Side-chain changes in a minibinder against an RCC1 repeat protein

The starting design was a helical minibinder of 69 residues, modelled against an RCC1 repeat-containing protein from a Gemmatimonadota bacterium. All structures and binding effects described here were computed, not measured.

Target sequence, possibly one domain of the protein: MPVAPDLSFTTVSAGSGHTCGVTTGGAAYCSGANGSGQLGDGTTTAHGSAEPVAGGLTFSTIDVGLAFTCGVTTGGSAYCWGNNASGQLGDGTTTARTSPVPVAGGLAFAVVRTGWTHACGVTTGGAAYCWGENRHGELGNGTTTSSSTPVQVVQ

Starting binder sequence: QNYAEILLKKYGISANQYLDLYIIVSELAKRYDEKEAEKIFKDIIKKQYPEFKDKSAEIFKNLYKEVKQ

The predicted pose of the binder on its target:
Amino acid sequence: MPVAPDLSFTTVSAGSGHTCGVTTGGAAYCSGANGSGQLGDGTTTAHGSAEPVAGGLTFSTIDVGLAFTCGVTTGGSAYCWGNNASGQLGDGTTTARTSPVPVAGGLAFAVVRTGWTHACGVTTGGAAYCWGENRHGELGNGTTTSSSTPVQVVQ
Amino acid sequence: QNYAEILLKKYGISANQYLDLYIIVSELAKRYDEKEAEKIFKDIIKKQYPEFKDKSAEIFKNLYKEVKQ
């Protein structure tokens, strides 16, 4: 995120097509590819400079997948945006979103990380959940069925 | 009980570290068989997570089991 010199970032996540960061004040900014809405600015227009993520949310962390993005708010709620063809936004749908949408299920996350087309998080209680693409067992739930809502990783 | 709790207690790894390692293994499992995925995983750990290099085989075995169960 060096293209925004007036901003001080606490975290930055860089993917193959887009980059996002969270400022010291908790605002998220993204730049790069946006054909699936992965910048979260309400558009599908690519930007070479950091653009604010819509919705006024205050994030503690952010992570970028192939063509989607997830973040955790300071209150522990996960939001995702961008490509959703595999359910990787975790919002109960497979509809792409150009602005942050809450991950379903009401879980409080300490951290969320993204793969290319799936995401996983650890709750404040220490349980792991994943959502999105599962054709290779990515969600760790004993199935190979993709899920548009969080499912618990099981032993 | 899930493996994240076990890893946090047994190895002293953070939730961030658990998820990073889990995501790496899940992505490798898409592309490679178990033996090749373990080989690549060990190289990644050696370069990017050297603090875990002596435990990389055990970590891979447990995370791969979570993915392929």
């Amino acid at each position: 995120m060096p293209v925004a010199p007036d901003l001080s970032f606490t975290t930055v996540s860089a993917g193959s097509g887009h980059t996002c960061g969270v400022t010291t004040g908790g605002a998220a900014y993204c730049s790069g590819a946006n054909g699936s809405g992965q910048l979260g600015d309400g558009t599908t227009t690519a930007h070479g400079s950091a653009e604010p993520v819509a919705g006024g949310l205050t994030f503690s962390t952010i992570d970028v997948g192939l063509a989607f993005t997830c973040g955790v708010t300071t209150g522990g709620s996960a939001y995702c945006w961008g490509n959703n063809a595999s359910g990787q936004l975790g919002d109960g749908t497979t509809t792409a979103r150009t602005s942050p949408v809450p991950v379903a299920g009401g879980l409080a996350f300490a951290v969320v990380r993204t793969g290319w087309t799936h995401a996983c998080g650890v709750t404040t209680g220490g349980a792991a959940y994943c959502w999105g693409e599962n054709r290779h067992g990515e969600l760790g739930n004993g199935t190979t069925t993709s899920s548009s809502t969080p499912v618990q990783v099981v032993q | 009980q899930n493996y994240a709790e076990i890893l946090l207690k047994k190895y002293g790894i953070s939730a961030n570290q658990y998820l990073d390692l889990y995501i790496i293994v899940s992505e490798l499992a898409k592309r490679y068989d178990e033996k090749e995925a373990e080989k690549i995983f060990k190289d990644i750990i050696k370069k990017q997570y050297p603090e875990f290099k002596d435990k990389s085989a055990e970590i891979f075995k447990n995370l791969y089991k979570e993915v392929k169960q």

The binder's second helix lay across the target's strands and adjoining loops. Its Leu19, Tyr22 and Ile23 gathered around target Cys120, while its Asp20 and Lys30 formed salt bridges with target Arg113 and Glu138, respectively. Both ends of the binder also touched the target. Each trial altered the working design, meaning the best one so far.

Trial 1. Changing tyrosine 22 to histidine was predicted to weaken binding. The tyrosine had rested against target Cys120 and Cys130 and hydrogen-bonded to the backbone of Glu138 and Gly140. Histidine only grazed this site, probably because it was too short to span it.

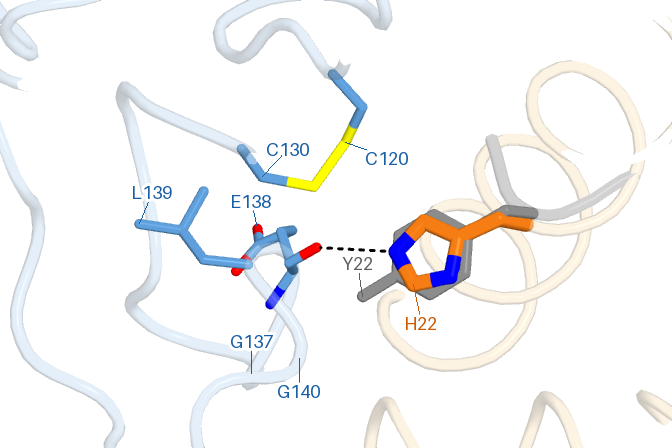
Tyrosine 22 (old side chain, gray) to histidine (new, orange), with target residues including Cys120, Cys130, Glu138 and Gly140 in blue. In every panel, a dashed line is a polar contact in that particular model; the description keeps to bonds found in a majority of the models.

Trial 2. With glutamine 69 changed to tyrosine, predicted binding was weaker. This C-terminal residue had hydrogen-bonded to the backbone of target Gly140 and Val154. The ring instead lay along target Gly142, Thr143 and Thr144, apparently a poor exchange for those bonds, and binder Asn2 lost contact with target Ala127.

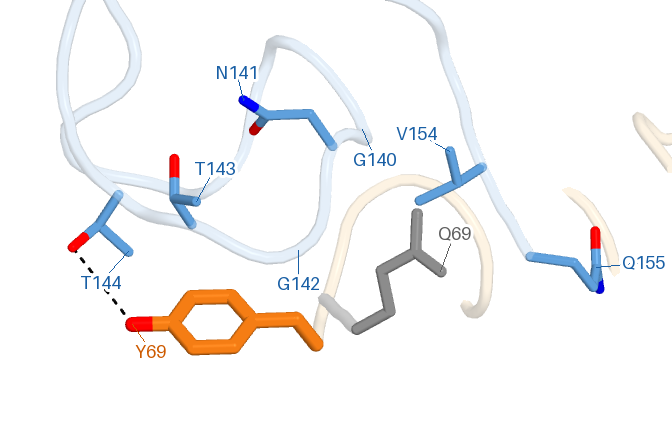
Glutamine 69 to tyrosine, with target Gly140 through Thr144 and Val154.

Trial 3. Asparagine 2 to leucine and lysine 30 to leucine were together computed to be highly unfavorable. Asn2 had touched target Ala127, and Lys30 had bonded to target Thr117 and Glu138. Leucine cannot supply a side-chain hydrogen bond or salt bridge, but the variant could not be placed reliably, and neither change was tested alone.

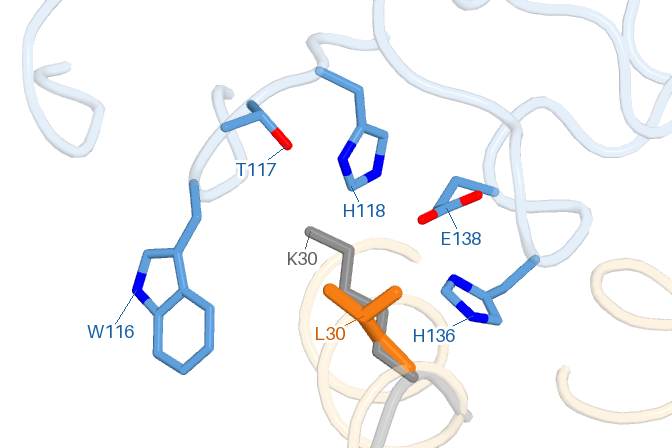
Lysine 30 to leucine, with target Thr117, His136 and Glu138.

Trial 4. Asparagine 16 to tyrosine, paired with glutamate 27 to glutamine, was predicted to impair binding severely. On the second helix, Asn16 had hydrogen-bonded to target Arg113, and Glu27 to the backbone of target Trp116. Disturbing either bond could have mattered, but no dependable model of the complex emerged.

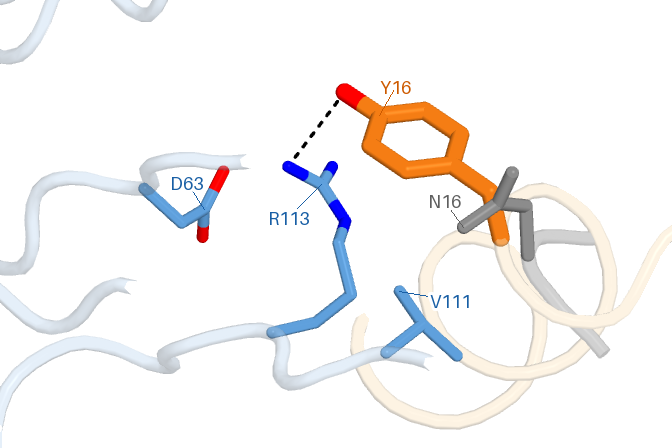
Asparagine 16 to tyrosine, with target Asp63, Val111 and Arg113.

Trial 5. Changing glutamine 69 to lysine made predicted binding much weaker and left the binder's position uncertain. Glutamine's amide can both donate and accept hydrogen bonds, whereas lysine's charged tip only donates. Together with the tyrosine result, this suggested that the nearby target backbone suited an amide of glutamine's reach.

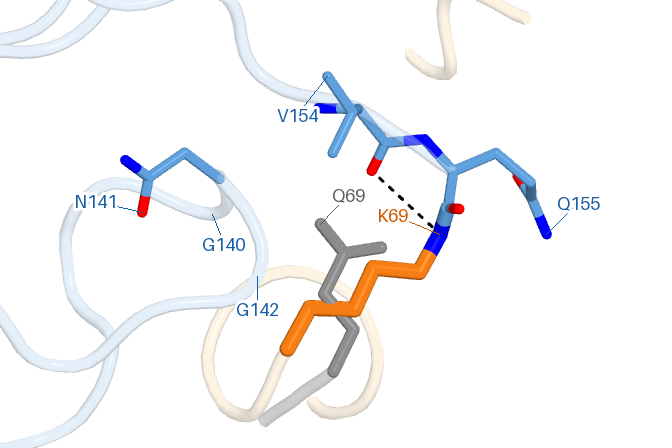
Glutamine 69 to lysine, with target Gly140, Gly142 and Val154.

Trial 6. Alanine 15 to glutamate was predicted to be very harmful. The alanine, early in the second helix, had sat against target Val122. A larger, charged group was plausibly hard to accommodate on that nonpolar surface, although the variant's model was too uncertain to show this.

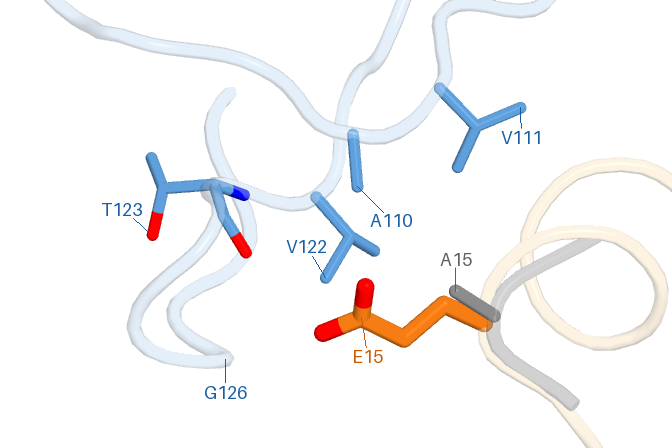
Alanine 15 to glutamate, overlaid on the working design's pose, with target Val111, Val122 and Gly126.

Trial 7. Combining asparagine 2 to phenylalanine with isoleucine 23 to serine was predicted to weaken binding greatly. Ile23 had covered target Thr114, Gly115, His118 and Cys120, a patch that small, polar serine would probably fill poorly. No reliable placement was found, and the change at position 2 may also have contributed.

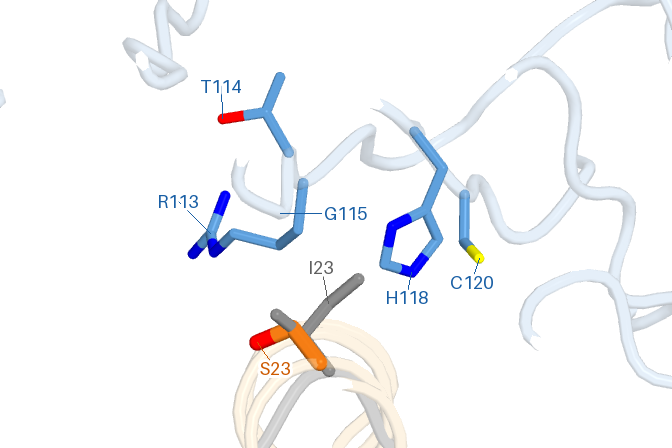
Isoleucine 23 to serine, overlaid on the working design's pose, with target Thr114, Gly115, His118 and Cys120.

Trial 8. Tyrosine 3 to proline was predicted to improve binding. The tyrosine had only brushed target Gln155, whereas proline settled against both Val153 and Gln155. Its compact ring may have fitted this loop better, and proline is often well tolerated at the start of a helix, as here. Pro3 entered the working design.

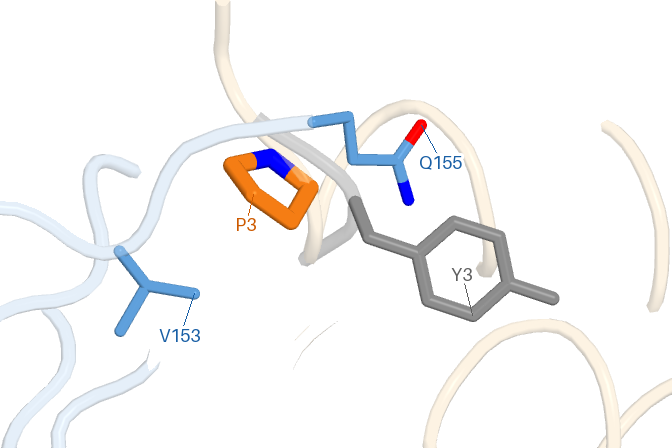
Tyrosine 3 to proline, with target Val153 and Gln155.

Trial 9. Changing valine 67 to isoleucine, in the fourth helix, was computed to be favorable. Both residues touched target Gly137, but binder Tyr22 now also reached target Val153. The extra carbon may have adjusted the packing nearby. Ile67 was carried forward.

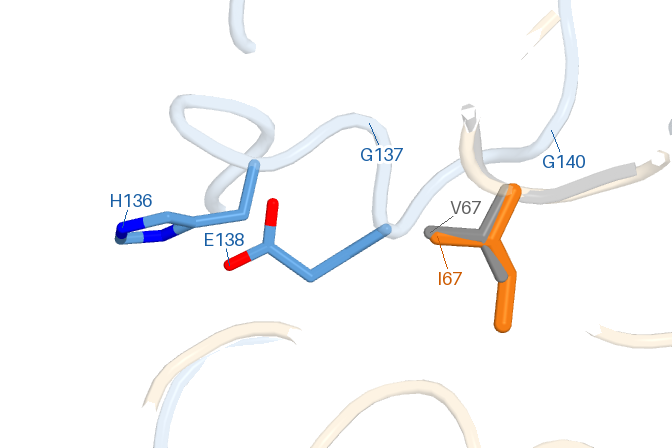
Valine 67 to isoleucine, with target His136, Gly137, Glu138 and Gly140.

Trial 10. After glutamate 27 was changed to lysine, predicted binding was far weaker. The glutamate had lain against target Gly115 and Trp116 and hydrogen-bonded to the latter's backbone. A carboxylate can accept a bond from a backbone NH and lysine's side chain cannot, a possible explanation in the absence of a trustworthy structure.

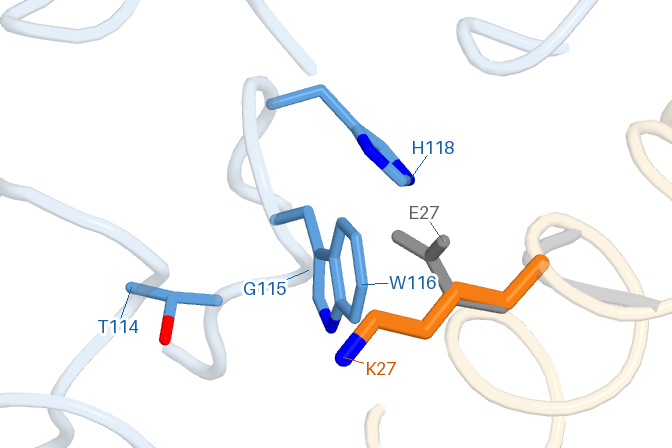
Glutamate 27 to lysine, overlaid on the working design's pose, with target Gly115 and Trp116.

Trial 11. Alanine 29 to asparagine was predicted to be harmless, leaving binding about the same. Where alanine had scarcely reached target His136, asparagine hydrogen-bonded to its backbone. However, binder Lys68 lost its own bond to that backbone, and binder Ile23 lost contact with target Arg113. Gain and loss seemed to cancel, and Ala29 stayed.

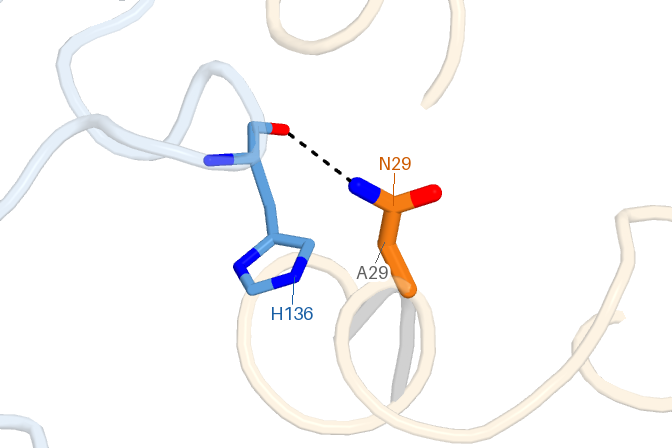
Alanine 29 to asparagine, with target His136.

Trial 12. Proline 3 to phenylalanine was computed to be unfavorable. Proline had nestled against target Val153 and Val154, while phenylalanine made only glancing contact with Gly126. Binder Asn2 gained a hydrogen bond to the backbone of target Gly125, but binder Ile23 parted from target Arg113. As with the original tyrosine, an aromatic ring seemed a poorer fit here.

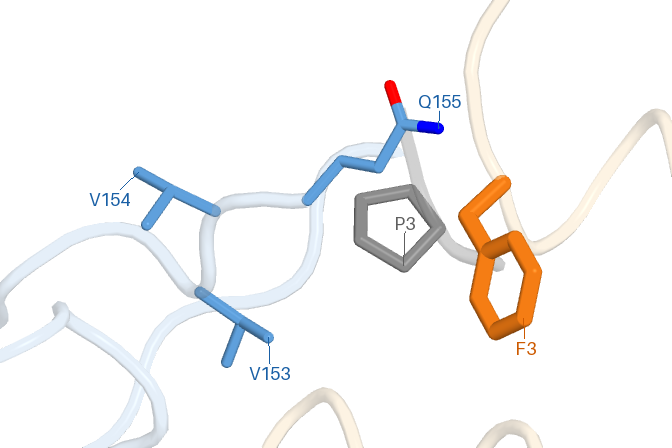
Proline 3 to phenylalanine, with target Val153, Val154 and Gln155.

Trial 13. Changing tyrosine 22 to phenylalanine was predicted to impair binding. The ring still met target Cys120, Cys130 and Val153, but without the hydroxyl, the bonds to the backbone of Glu138 and Gly140 disappeared. Binder Ile23 also lost contact with target His118, and binder Lys68 its bond to target His136. Alongside the histidine result, this implied that the site favored a hydroxyl held at tyrosine's length.

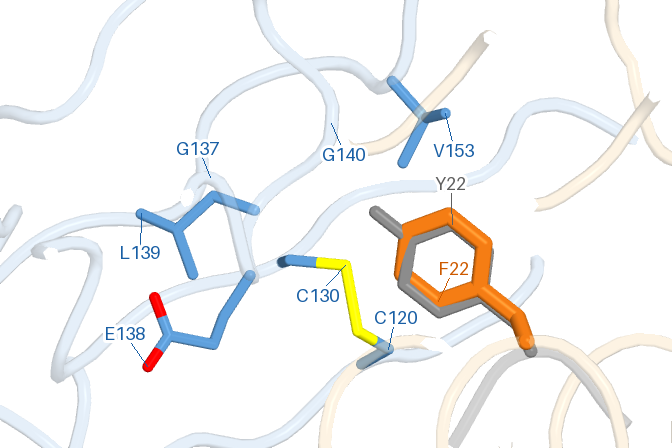
Tyrosine 22 to phenylalanine, with target Cys120, Cys130, Glu138, Gly140 and Val153.

Trial 14. Isoleucine 23 to threonine was predicted to weaken binding sharply, and the binder could not be positioned with confidence. Isoleucine had spanned target Arg113 through Gly115, His118 and Cys120. Threonine keeps the branched shape but is smaller and polar, so this result, consistent with the serine variant, pointed to a need for nonpolar bulk.

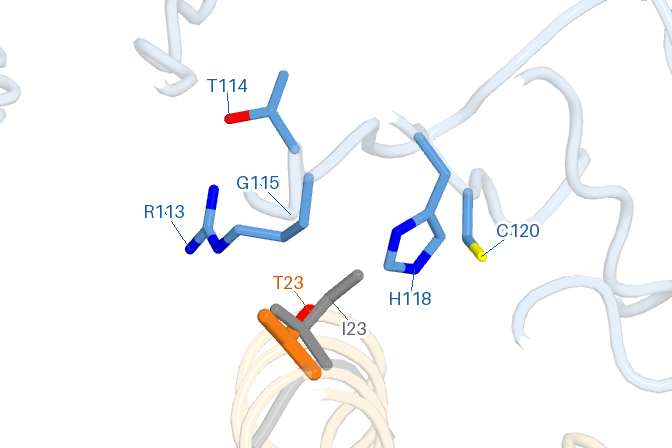
Isoleucine 23 to threonine, with target Arg113 through Gly115, His118 and Cys120.

Trial 15. With glutamate 66 changed to isoleucine, predicted binding was stronger. This fourth-helix position kept its contact with target Gln155 and traded Val153 for Gly140, while binder Tyr22 also lost touch with Val153. The contacts alone did not explain the gain, though a nonpolar side chain may have been cheaper to shield from water than a carboxylate. Ile66 was kept.

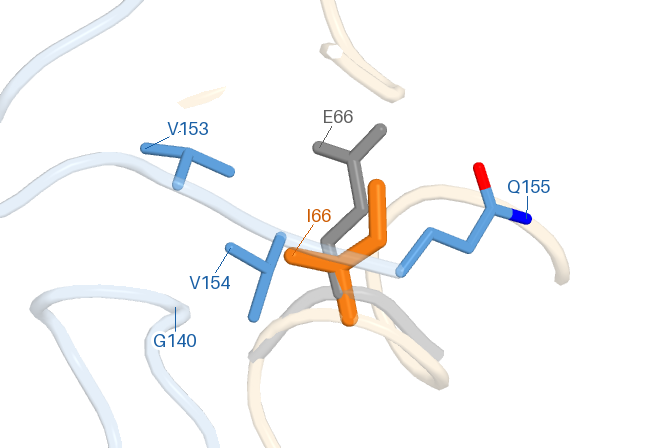
Glutamate 66 to isoleucine, with target Gly140, Val153 and Gln155.

Trial 16. Leucine 8 to methionine and aspartate 54 to lysine were jointly predicted to be helpful. In the first helix, flexible Met8 reached target Gly126, where leucine had made no lasting contact, and binder Tyr22 regained target Val153. Loop position 54 had no consistent target contact before or after. The gain could not be assigned to either change, and both joined the working design.

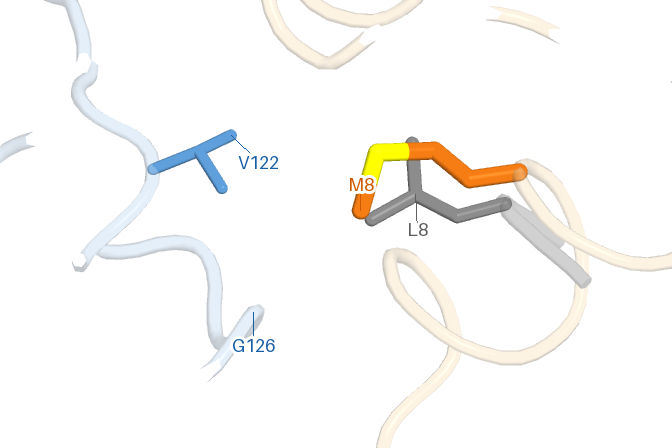
Leucine 8 to methionine, with target Val122 and Gly126.

Trial 17. Proline 3 to phenylalanine, combined with lysine 68 to glutamate, was predicted to be harmful. Position 3 kept target Gln155 but lost Val153 and Val154, and Glu68 lacked lysine's hydrogen bond to the backbone of target His136. A new backbone bond from binder Glu5 to target Gly126 and added packing of binder Asp20 against target Arg113 apparently did not compensate. Phenylalanine had been unfavorable alone, so glutamate's share remained unclear.

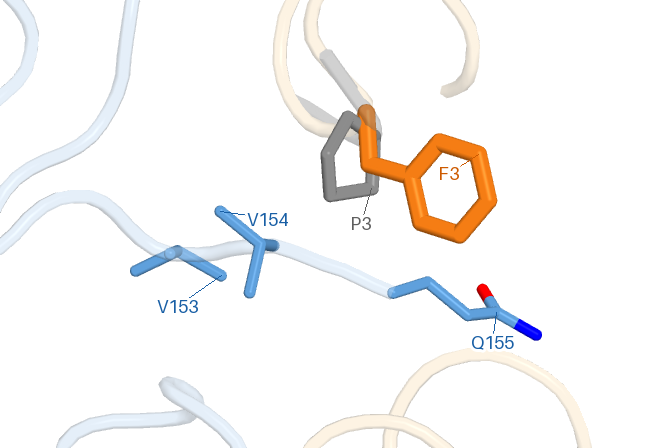
Proline 3 to phenylalanine, beside target Val153 through Gln155.

The best design overall came from trial 16 and carried Pro3, Met8, Lys54, Ile66 and Ile67. Its predicted binding was much stronger than that of the starting design, and its interface was modelled with confidence.

Final binder sequence: QNPAEILMKKYGISANQYLDLYIIVSELAKRYDEKEAEKIFKDIIKKQYPEFKKKSAEIFKNLYKIIKQ

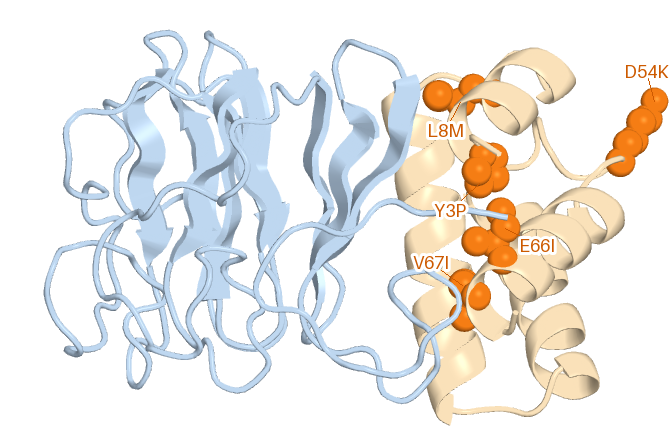
The whole final complex, with the target pale blue, the binder pale orange and side chains that differ from the start as orange spheres.

Against this target, the predictions favored preserving the binder's second-helix core: nonpolar Leu19 (never varied) and Ile23, plus Tyr22 with both its ring and its hydroxyl. Around it they favored small Ala15, and Glu27 and Gln69 as hydrogen-bond partners for the target's loop backbones. Binder Asn16, Asp20, Ser26, Lys30 and Lys68 supplied further polar contacts, though none was tested alone.

The predicted gains came outside that core, from compact proline at binder position 3, isoleucines at 66 and 67, and the Met8 and Lys54 pair. The predictions argued against aromatic rings at 3, glutamate at 15, histidine or phenylalanine at 22, small polar residues at 23, charge reversal at 27, and tyrosine or lysine in place of the amide at 69.